Mutations in a minibinder against an Aedini glycolipid transfer protein domain-containing protein

The target was a glycolipid transfer protein domain-containing protein from Aedini, or possibly one domain of it.

Target sequence: MPEEKFDLQKVQSHFEQCPVGDDDIFIDPYLEAFRELNKFLSVMGTVFGFICNEIKEKVRILESLRQDQNHGTHFETVRKMMDYETSNGLVNKKGYISGCRTMQRLHRGLNFIYEFLKRLSELETADAKTSGICQAAYNDTLAEFHPWIIRKGALMAMYSLTTRDELLGKMCDDANATLKLLPEMLHTGRGVYDRTHTLYTNYGLHGLP

Starting binder sequence: DREAMRKSYRETSREFLRLADEVPAEDDEDYEEALRTKSDELTRRLSEAAGKLFAMGFDYSLDELEELQ

The predicted pose of the binder on its target:
């Protein structure tokens, strides 16, 4: 197993590369930020392994669209993607997995990840339980999109989480180093989230199935 | 593909509910305590079913999932 460090500064660096122009987002660095975030999620236990697989698949779908020889240039930025897919009736076309729908899932996931990590950083003791704040983050972000059985499953899955310092230590060499890095990464990531959210609002794409 | 996922959702939901019924609790504090008294096998199966449900919510819309309840 390669000894690859989980590096919050890489996440921040990728998010810093995302803004383009006044209100747009480059897709390539957005996907790279999610690849780094997935490394951290993958060490949080078996439950998050299932989530990591879904994120990997969403990233793969968007990357595949981006690398298409005929249409890849339409997926350079979020605005280009939205223009292309709405103008060509592709957003809800059967047999086509749209970039807009795929990225909407990552966008909602980022909100959850942001709220969880923010609350994690605010826990006062090293041995504090993390399940409650993860459940609170879920209820504030993703639950509104889920039927009852999914919500119950998600909340139950979170009881398998460990303590604050065990999770923080998995992100960096130790919990103190992670606590120093998180605020700036979260600030930068929130900026990317807010830009993307505004694009989805302006295009009327928040309600995709 | 999508039909296979819908079948998995139904089966996972049924399994989750059967396992969850073996851990009766009246509130969140009692639930963690009740879970600690259960076997490792029950806990593992419950965690797996719960995690699969959570992941399915990441991919599918509320409308799609409710059609197959």
């Amino acid at each position: 197993m390669p000894e690859e460090k989980f590096d919050l500064q890489k996440v921040q660096s990728h998010f810093e590369q995302c803004p383009v122009g006044d209100d747009d987002i480059f897709i390539d660095p957005y996907l790279e930020a999610f690849r780094e975030l997935n490394k951290f999620l993958s060490v949080m236990g078996t439950v998050f392994g299932f989530i990591c697989n879904e994120i990997k698949e969403k990233v793969r779908i968007l990357e595949s669209l981006r690398q298409d020889q005929n249409h890849g240039t339409h997926f350079e930025t979020v605005r280009k993607m939205m223009d292309y897919e709405t103008s060509n009736g592709l957003v809800n076309k059967k047999g086509y997995i749209s970039g807009c729908r795929t990225m909407q899932r990552l966008h909602r996931g980022l909100n959850f990840i942001y709220e969880f990590l923010k609350r994690l950083s605010e826990l006062e003791t090293a041995d504090a339980k993390t399940s409650g704040i993860c459940q609170a983050a879920y209820n504030d972000t993703l639950a509104e999109f889920h039927p009852w059985i999914i919500r119950k499953g998600a909340l139950m899955a979170m009881y398998s989480l460990t303590t604050r310092d065990e999770l923080l230590g998995k992100m960096c060499d130790d919990a103190n180093a992670t606590l120093k890095l998180l605020p700036e990464m979260l600030h930068t990531g929130r900026g990317v989230y807010d830009r993307t959210h505004t694009l989805y609002t302006n295009y009327g794409l928040h309600g995709l199935p | 593909d999508r039909e296979a996922m819908r079948k998995s959702y139904r089966e996972t939901s049924r399994e989750f509910l059967r396992l969850a019924d073996e851990v009766p609790a009246e509130d969140d504090e009692d639930y963690e305590e009740a879970l600690r008294t259960k076997s490792d096998e029950l806990t593992r199966r419950l965690s797996e079913a719960a995690g699969k449900l959570f992941a399915m919510g990441f991919d599918y819309s509320l409308d799609e999932l409710e059609e197959l309840q």

All structures and effects on binding were computed, and the real proteins may behave differently.

With F16P and L53Y in place, predicted binding fell sharply. In the starting design, F16 of binder helix 1 lay against target I149, K152, G153 and M156, and L53 of helix 3 met target I150 and G153. The variant could not be placed reliably. Proline may have disrupted the helix, or tyrosine may have crowded the target backbone at G153.

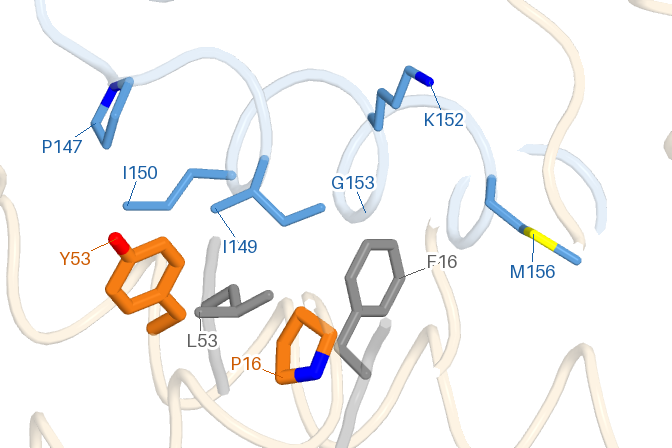
F16P and L53Y near target I149, I150, G153 and M156, with old side chains gray, new ones orange and target residues blue. These views use one predicted model apiece and draw its polar contacts as dashes; the text follows the consensus of the predictions, so the two can differ.

Adding Y9W and A20M to the starting binder was expected to make binding much weaker. Both helix 1 positions kept their partners, W9 with target I149 and I150 and M20 with target M156, which binder L35 now also reached. These contacts did not explain the loss.

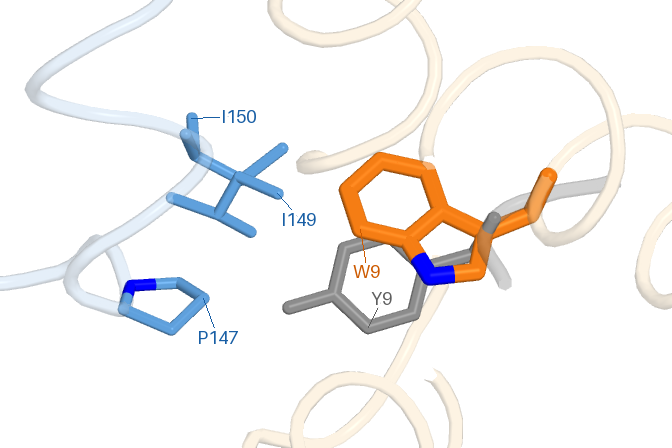
Y9W beside target P147, I149 and I150.

Carrying F54I, Y60Q and L62D, the binder was severely impaired in predicted binding relative to the running best. F54 of helix 3 had occupied a hydrophobic pocket formed by target I51, F112, Y138, A154 and M158. In the binder's terminal loop, Y60 had grazed target R105, and L62 had rested on target H146 and P147. No dependable pose emerged. Isoleucine may have underfilled the pocket, while aspartate offered a charge where a nonpolar contact had been.

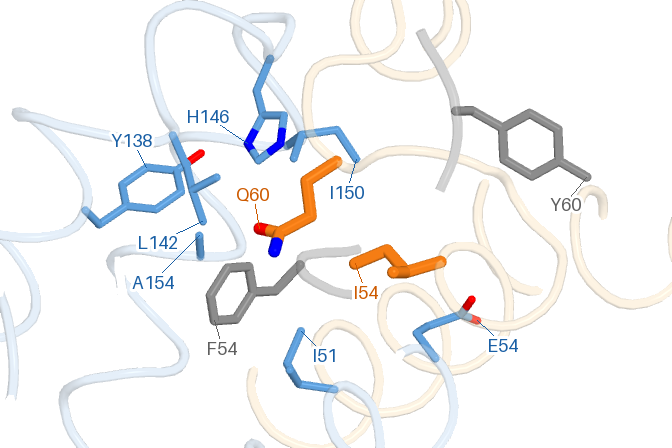
F54I and Y60Q, overlaid on the earlier pose, with target I51, E54, Y138, L142 and A154.

Following F16L and E66Q, the complex showed essentially unchanged predicted binding, and the starting design was retained. The smaller L16 kept target I149 and G153 but lost K152 and M156, and loop position 66 gave up a marginal contact with target P147. New contacts may have compensated: binder L17 reached target K152, and binder F54 added target V47 and L142.

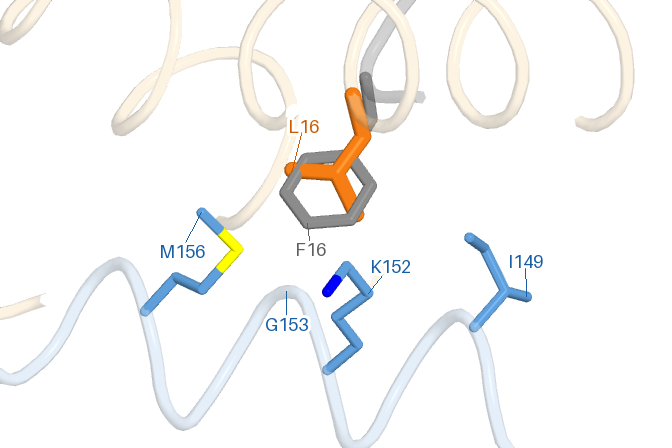
F16L beside target I149, K152, G153 and M156.

With A50L, K52I and L53F, all in helix 3, modelled binding came out far weaker than for the running best. Binder A50 had sat against target G153 and A157, whereas L50 met target F50 and I150 in a shifted pose. F53 moved from target I150 and G153 to P147, and I52 lost the lysine's contact with target F50. Larger side chains probably kept the helix from lying close to the small target residues.

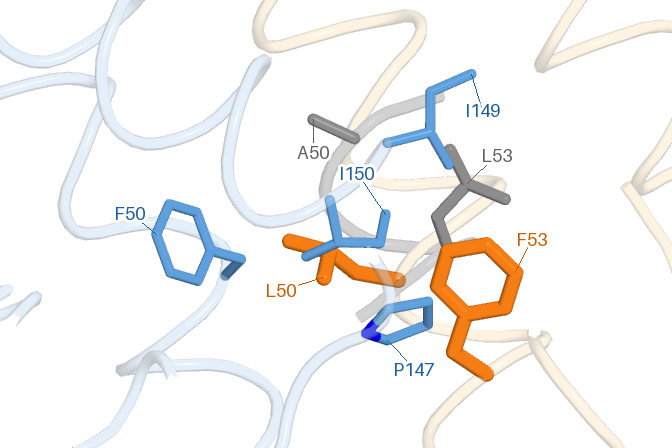
A50L and L53F near target F50, P147, I149 and I150, with the old binder overlaid on the new pose.

The variant with L53V and F58D was predicted to be strongly affinity-reducing. F58, at the end of helix 3, had contacted target E54, I55, R105 and L106. The variant's placement was uncertain, but aspartate would have removed that broad ring surface and brought a negative charge near target E54. The shorter valine may also have fallen short of target I150 and G153.

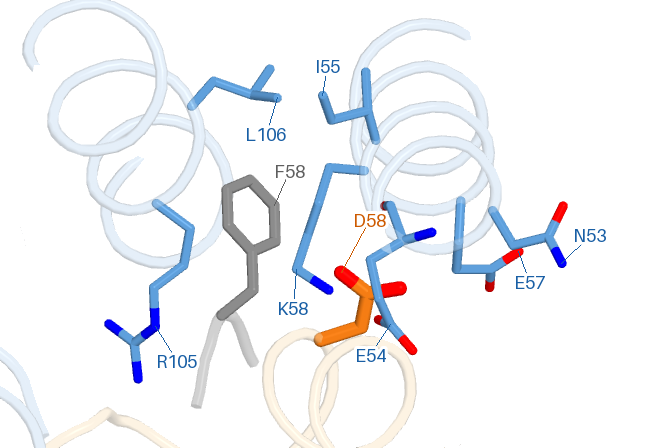
F58D, overlaid on the earlier pose, among target E54, I55, K58, R105 and L106.

With F54Y, G57Q and D59W in place, computed binding dropped steeply. Binder G57 and D59 had made backbone hydrogen bonds to target H146 and R105, respectively, and D59 had formed a salt bridge with target K58 despite lying near target E54. No pose was trustworthy. Possible causes included a hydroxyl buried in the pocket around binder position 54, crowding where glycine had been, and loss of the salt bridge.

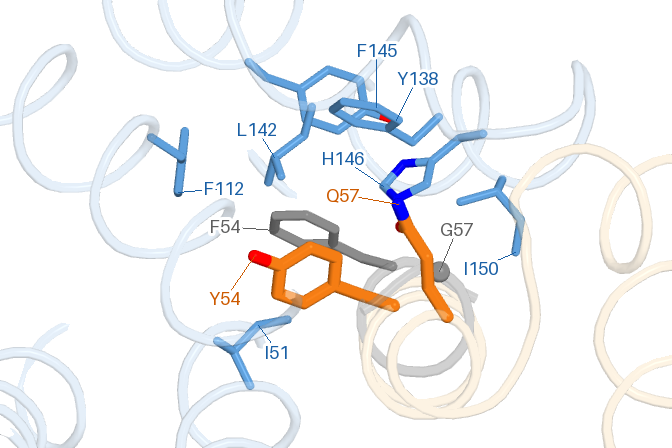
F54Y and G57Q, overlaid on the earlier pose, with target I51, F112, Y138, L142 and H146.

Adding S47F and E66T was expected to make binding tighter, and this variant became the running best. S47 of helix 3 had only brushed target V47, whereas F47 spread across target V47, M156, Y159 and S160. T66 settled against target P147, and binder L35 gained target Y159, although binder A20 lost target M156 and binder R36 approached the like-charged target K129. Covering a largely hydrophobic patch with the ring plausibly helped, but neither mutation was tested alone.

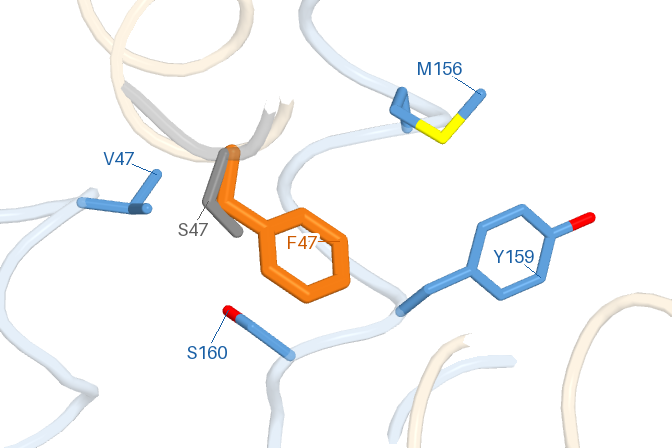
S47F beside target V47, M156, Y159 and S160.

Carrying E32R, F54Y and Y60K, the binder was greatly impaired in predicted binding relative to the new running best. E32 of helix 2 had hydrogen-bonded to target S131 and leaned on Y159, while binder Y60 had by then settled against target K58, I97 and R105. The variant lacked a credible pose. Both new positive charges may have been repelled by nearby basic target residues, and tyrosine again introduced a polar group into the hydrophobic pocket.

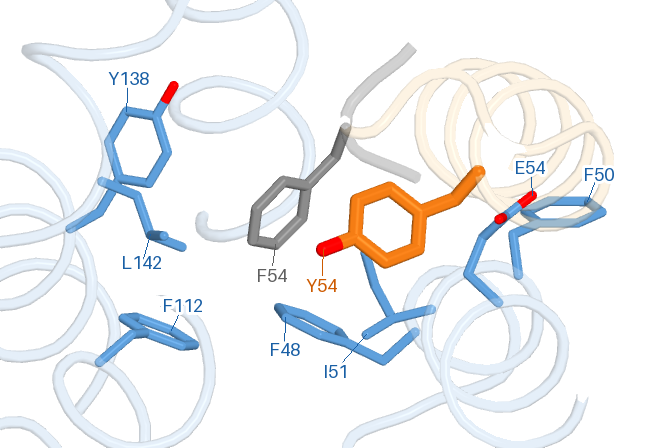
F54Y, overlaid on the earlier pose, among target F48, I51, F112, Y138 and L142.

Following R36P and D63V, the complex showed about the same predicted binding, and neither mutation was kept. Proline in helix 2 removed the like-charge pairing with target K129 and only skimmed target Y159 and L161. Loop position 63 lost a faint contact with target P209. Both positions appeared peripheral.

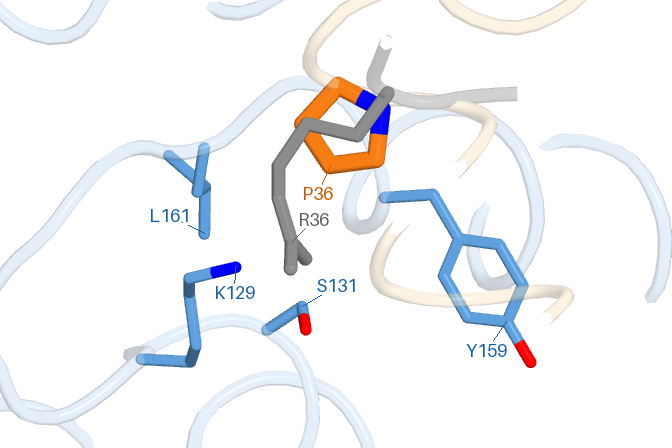
R36P near target K129, S131, Y159 and L161.

With A50W, G51T and Q69I, modelled binding came out much weaker than for the running best. The pose shifted, and W50 exchanged target G153, M156 and A157 for F50, I150 and A154, with a hydrogen bond to the I150 backbone. T51 scarcely met target F50, while the terminal I69 gained target W148 and I149. Binder Y9, F16 and F47 lost target I149, M156 and Y159, respectively. As with leucine, bulk at position 50 may have displaced established contacts.

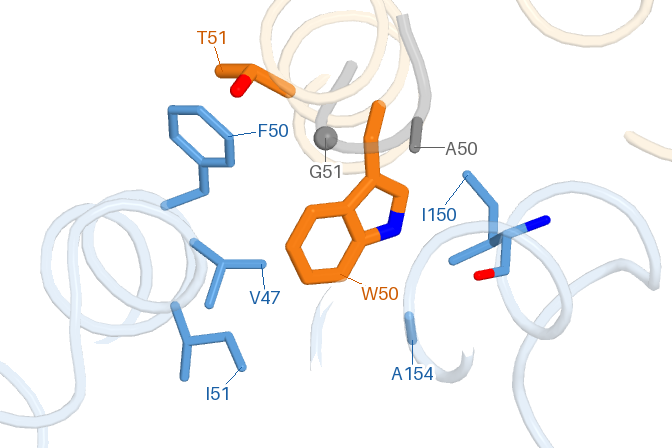
A50W and G51T near target V47, F50, I150 and A154, with the old binder overlaid on the new pose.

The variant with E32Y and R36E in helix 2 was predicted to reduce affinity substantially. Glutamate at position 36 might have complemented target K129, but no reliable pose was found. As with E32R, the glutamate that had bonded to target S131 was replaced by a larger residue, which may have fitted poorly beside target Y159.

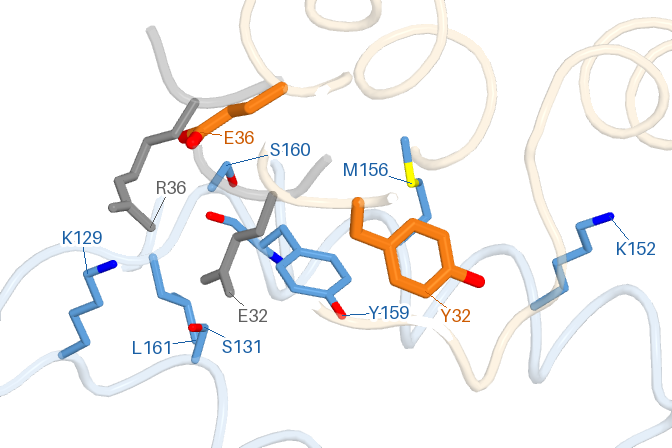
E32Y and R36E near target K129, S131, M156 and Y159.

With F47M and D59P in place, predicted binding fell a long way. The new contacts could not be assigned with confidence. Flexible methionine may have covered target V47, M156, Y159 and S160 less well than the ring, and proline may have distorted the binder backbone where D59 had hydrogen-bonded to target R105.

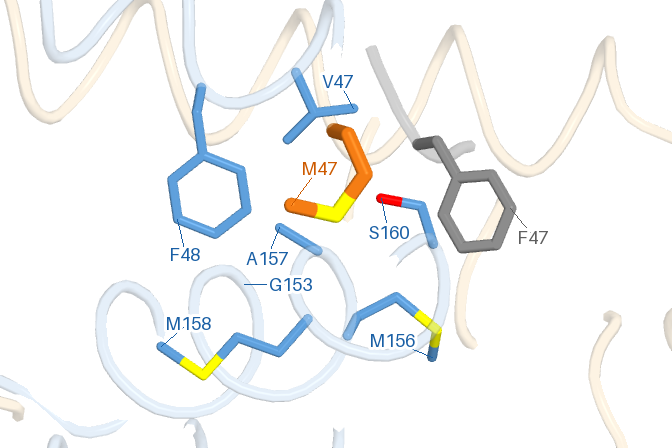
F47M, overlaid on the earlier pose, near target V47, M156, A157 and S160.

Adding E48L, A50G and G51A to helix 3 was expected to strengthen binding, and all three were carried forward. L48 kept the glutamate's contact with target F50, using a nonpolar side chain better suited to the ring. G50 only lightly met target G153, A154 and A157, while A51 made firm contacts with target T46, V47 and F50 where glycine had made marginal ones. Moving a methyl group from position 50 to 51 may have improved the fit, though the individual contributions were unresolved.

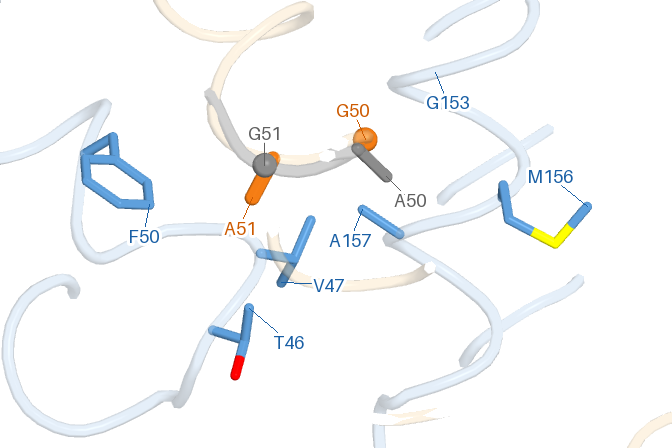
G51A and A50G beside target T46, V47, F50, G153 and A157.

Carrying A20R and L62K, the binder was far poorer in predicted binding than the running best. Binder A20 had made no persistent target contact, whereas L62 had rested on target P147. The variant had no well-defined pose. As with L62D, a charge at this nonpolar contact may have been costly, although the arginine could also have contributed.

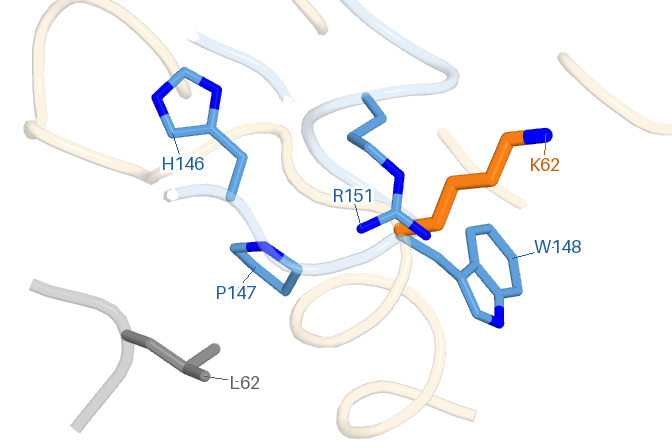
L62K, overlaid on the earlier pose, near target H146, P147, W148 and R151.

The best design overall carried S47F, E48L, A50G, G51A and E66T. It had a confidently modelled interface and was predicted to bind far better than the starting design.

Final binder sequence: DREAMRKSYRETSREFLRLADEVPAEDDEDYEEALRTKSDELTRRLFLAGAKLFAMGFDYSLDELTELQ

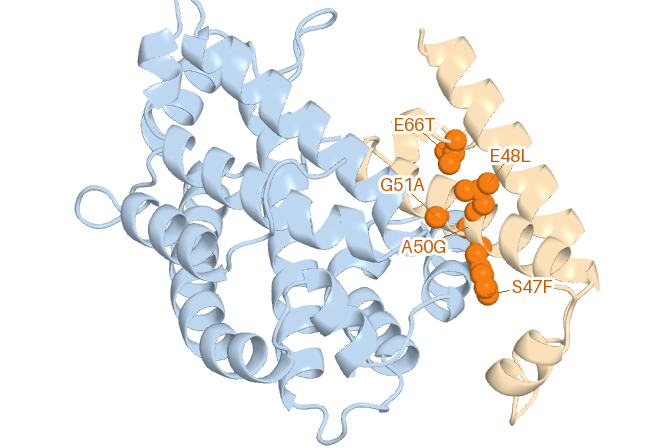
The final complex, with the target pale blue, the binder pale orange and side chains that differ from the start as orange spheres.

The predictions favored a largely hydrophobic interface centered on binder helix 3, with phenylalanine at 54 in the target pocket around I51, F112 and Y138, at 47 over target M156 and Y159, and at 58 near target I51, E54 and L142. They favored small residues at binder positions 50 and 51, leucine at 48 against target F50, and leucine at 53 against target I150 and G153. Binder Y9, F16 and L17 covered the target surface around I149, with leucine tolerated at 16. Binder E32 and L62 held the edges at target Y159 and P147, and binder G57 and D59 supplied backbone hydrogen bonds.

The predictions disfavored variants with bulk at binder position 50, replacements at 32, 53 or 54, charges at 58 or 62, or proline at 16 or 59. Because every variant combined mutations, these preferences remained inferences about each position.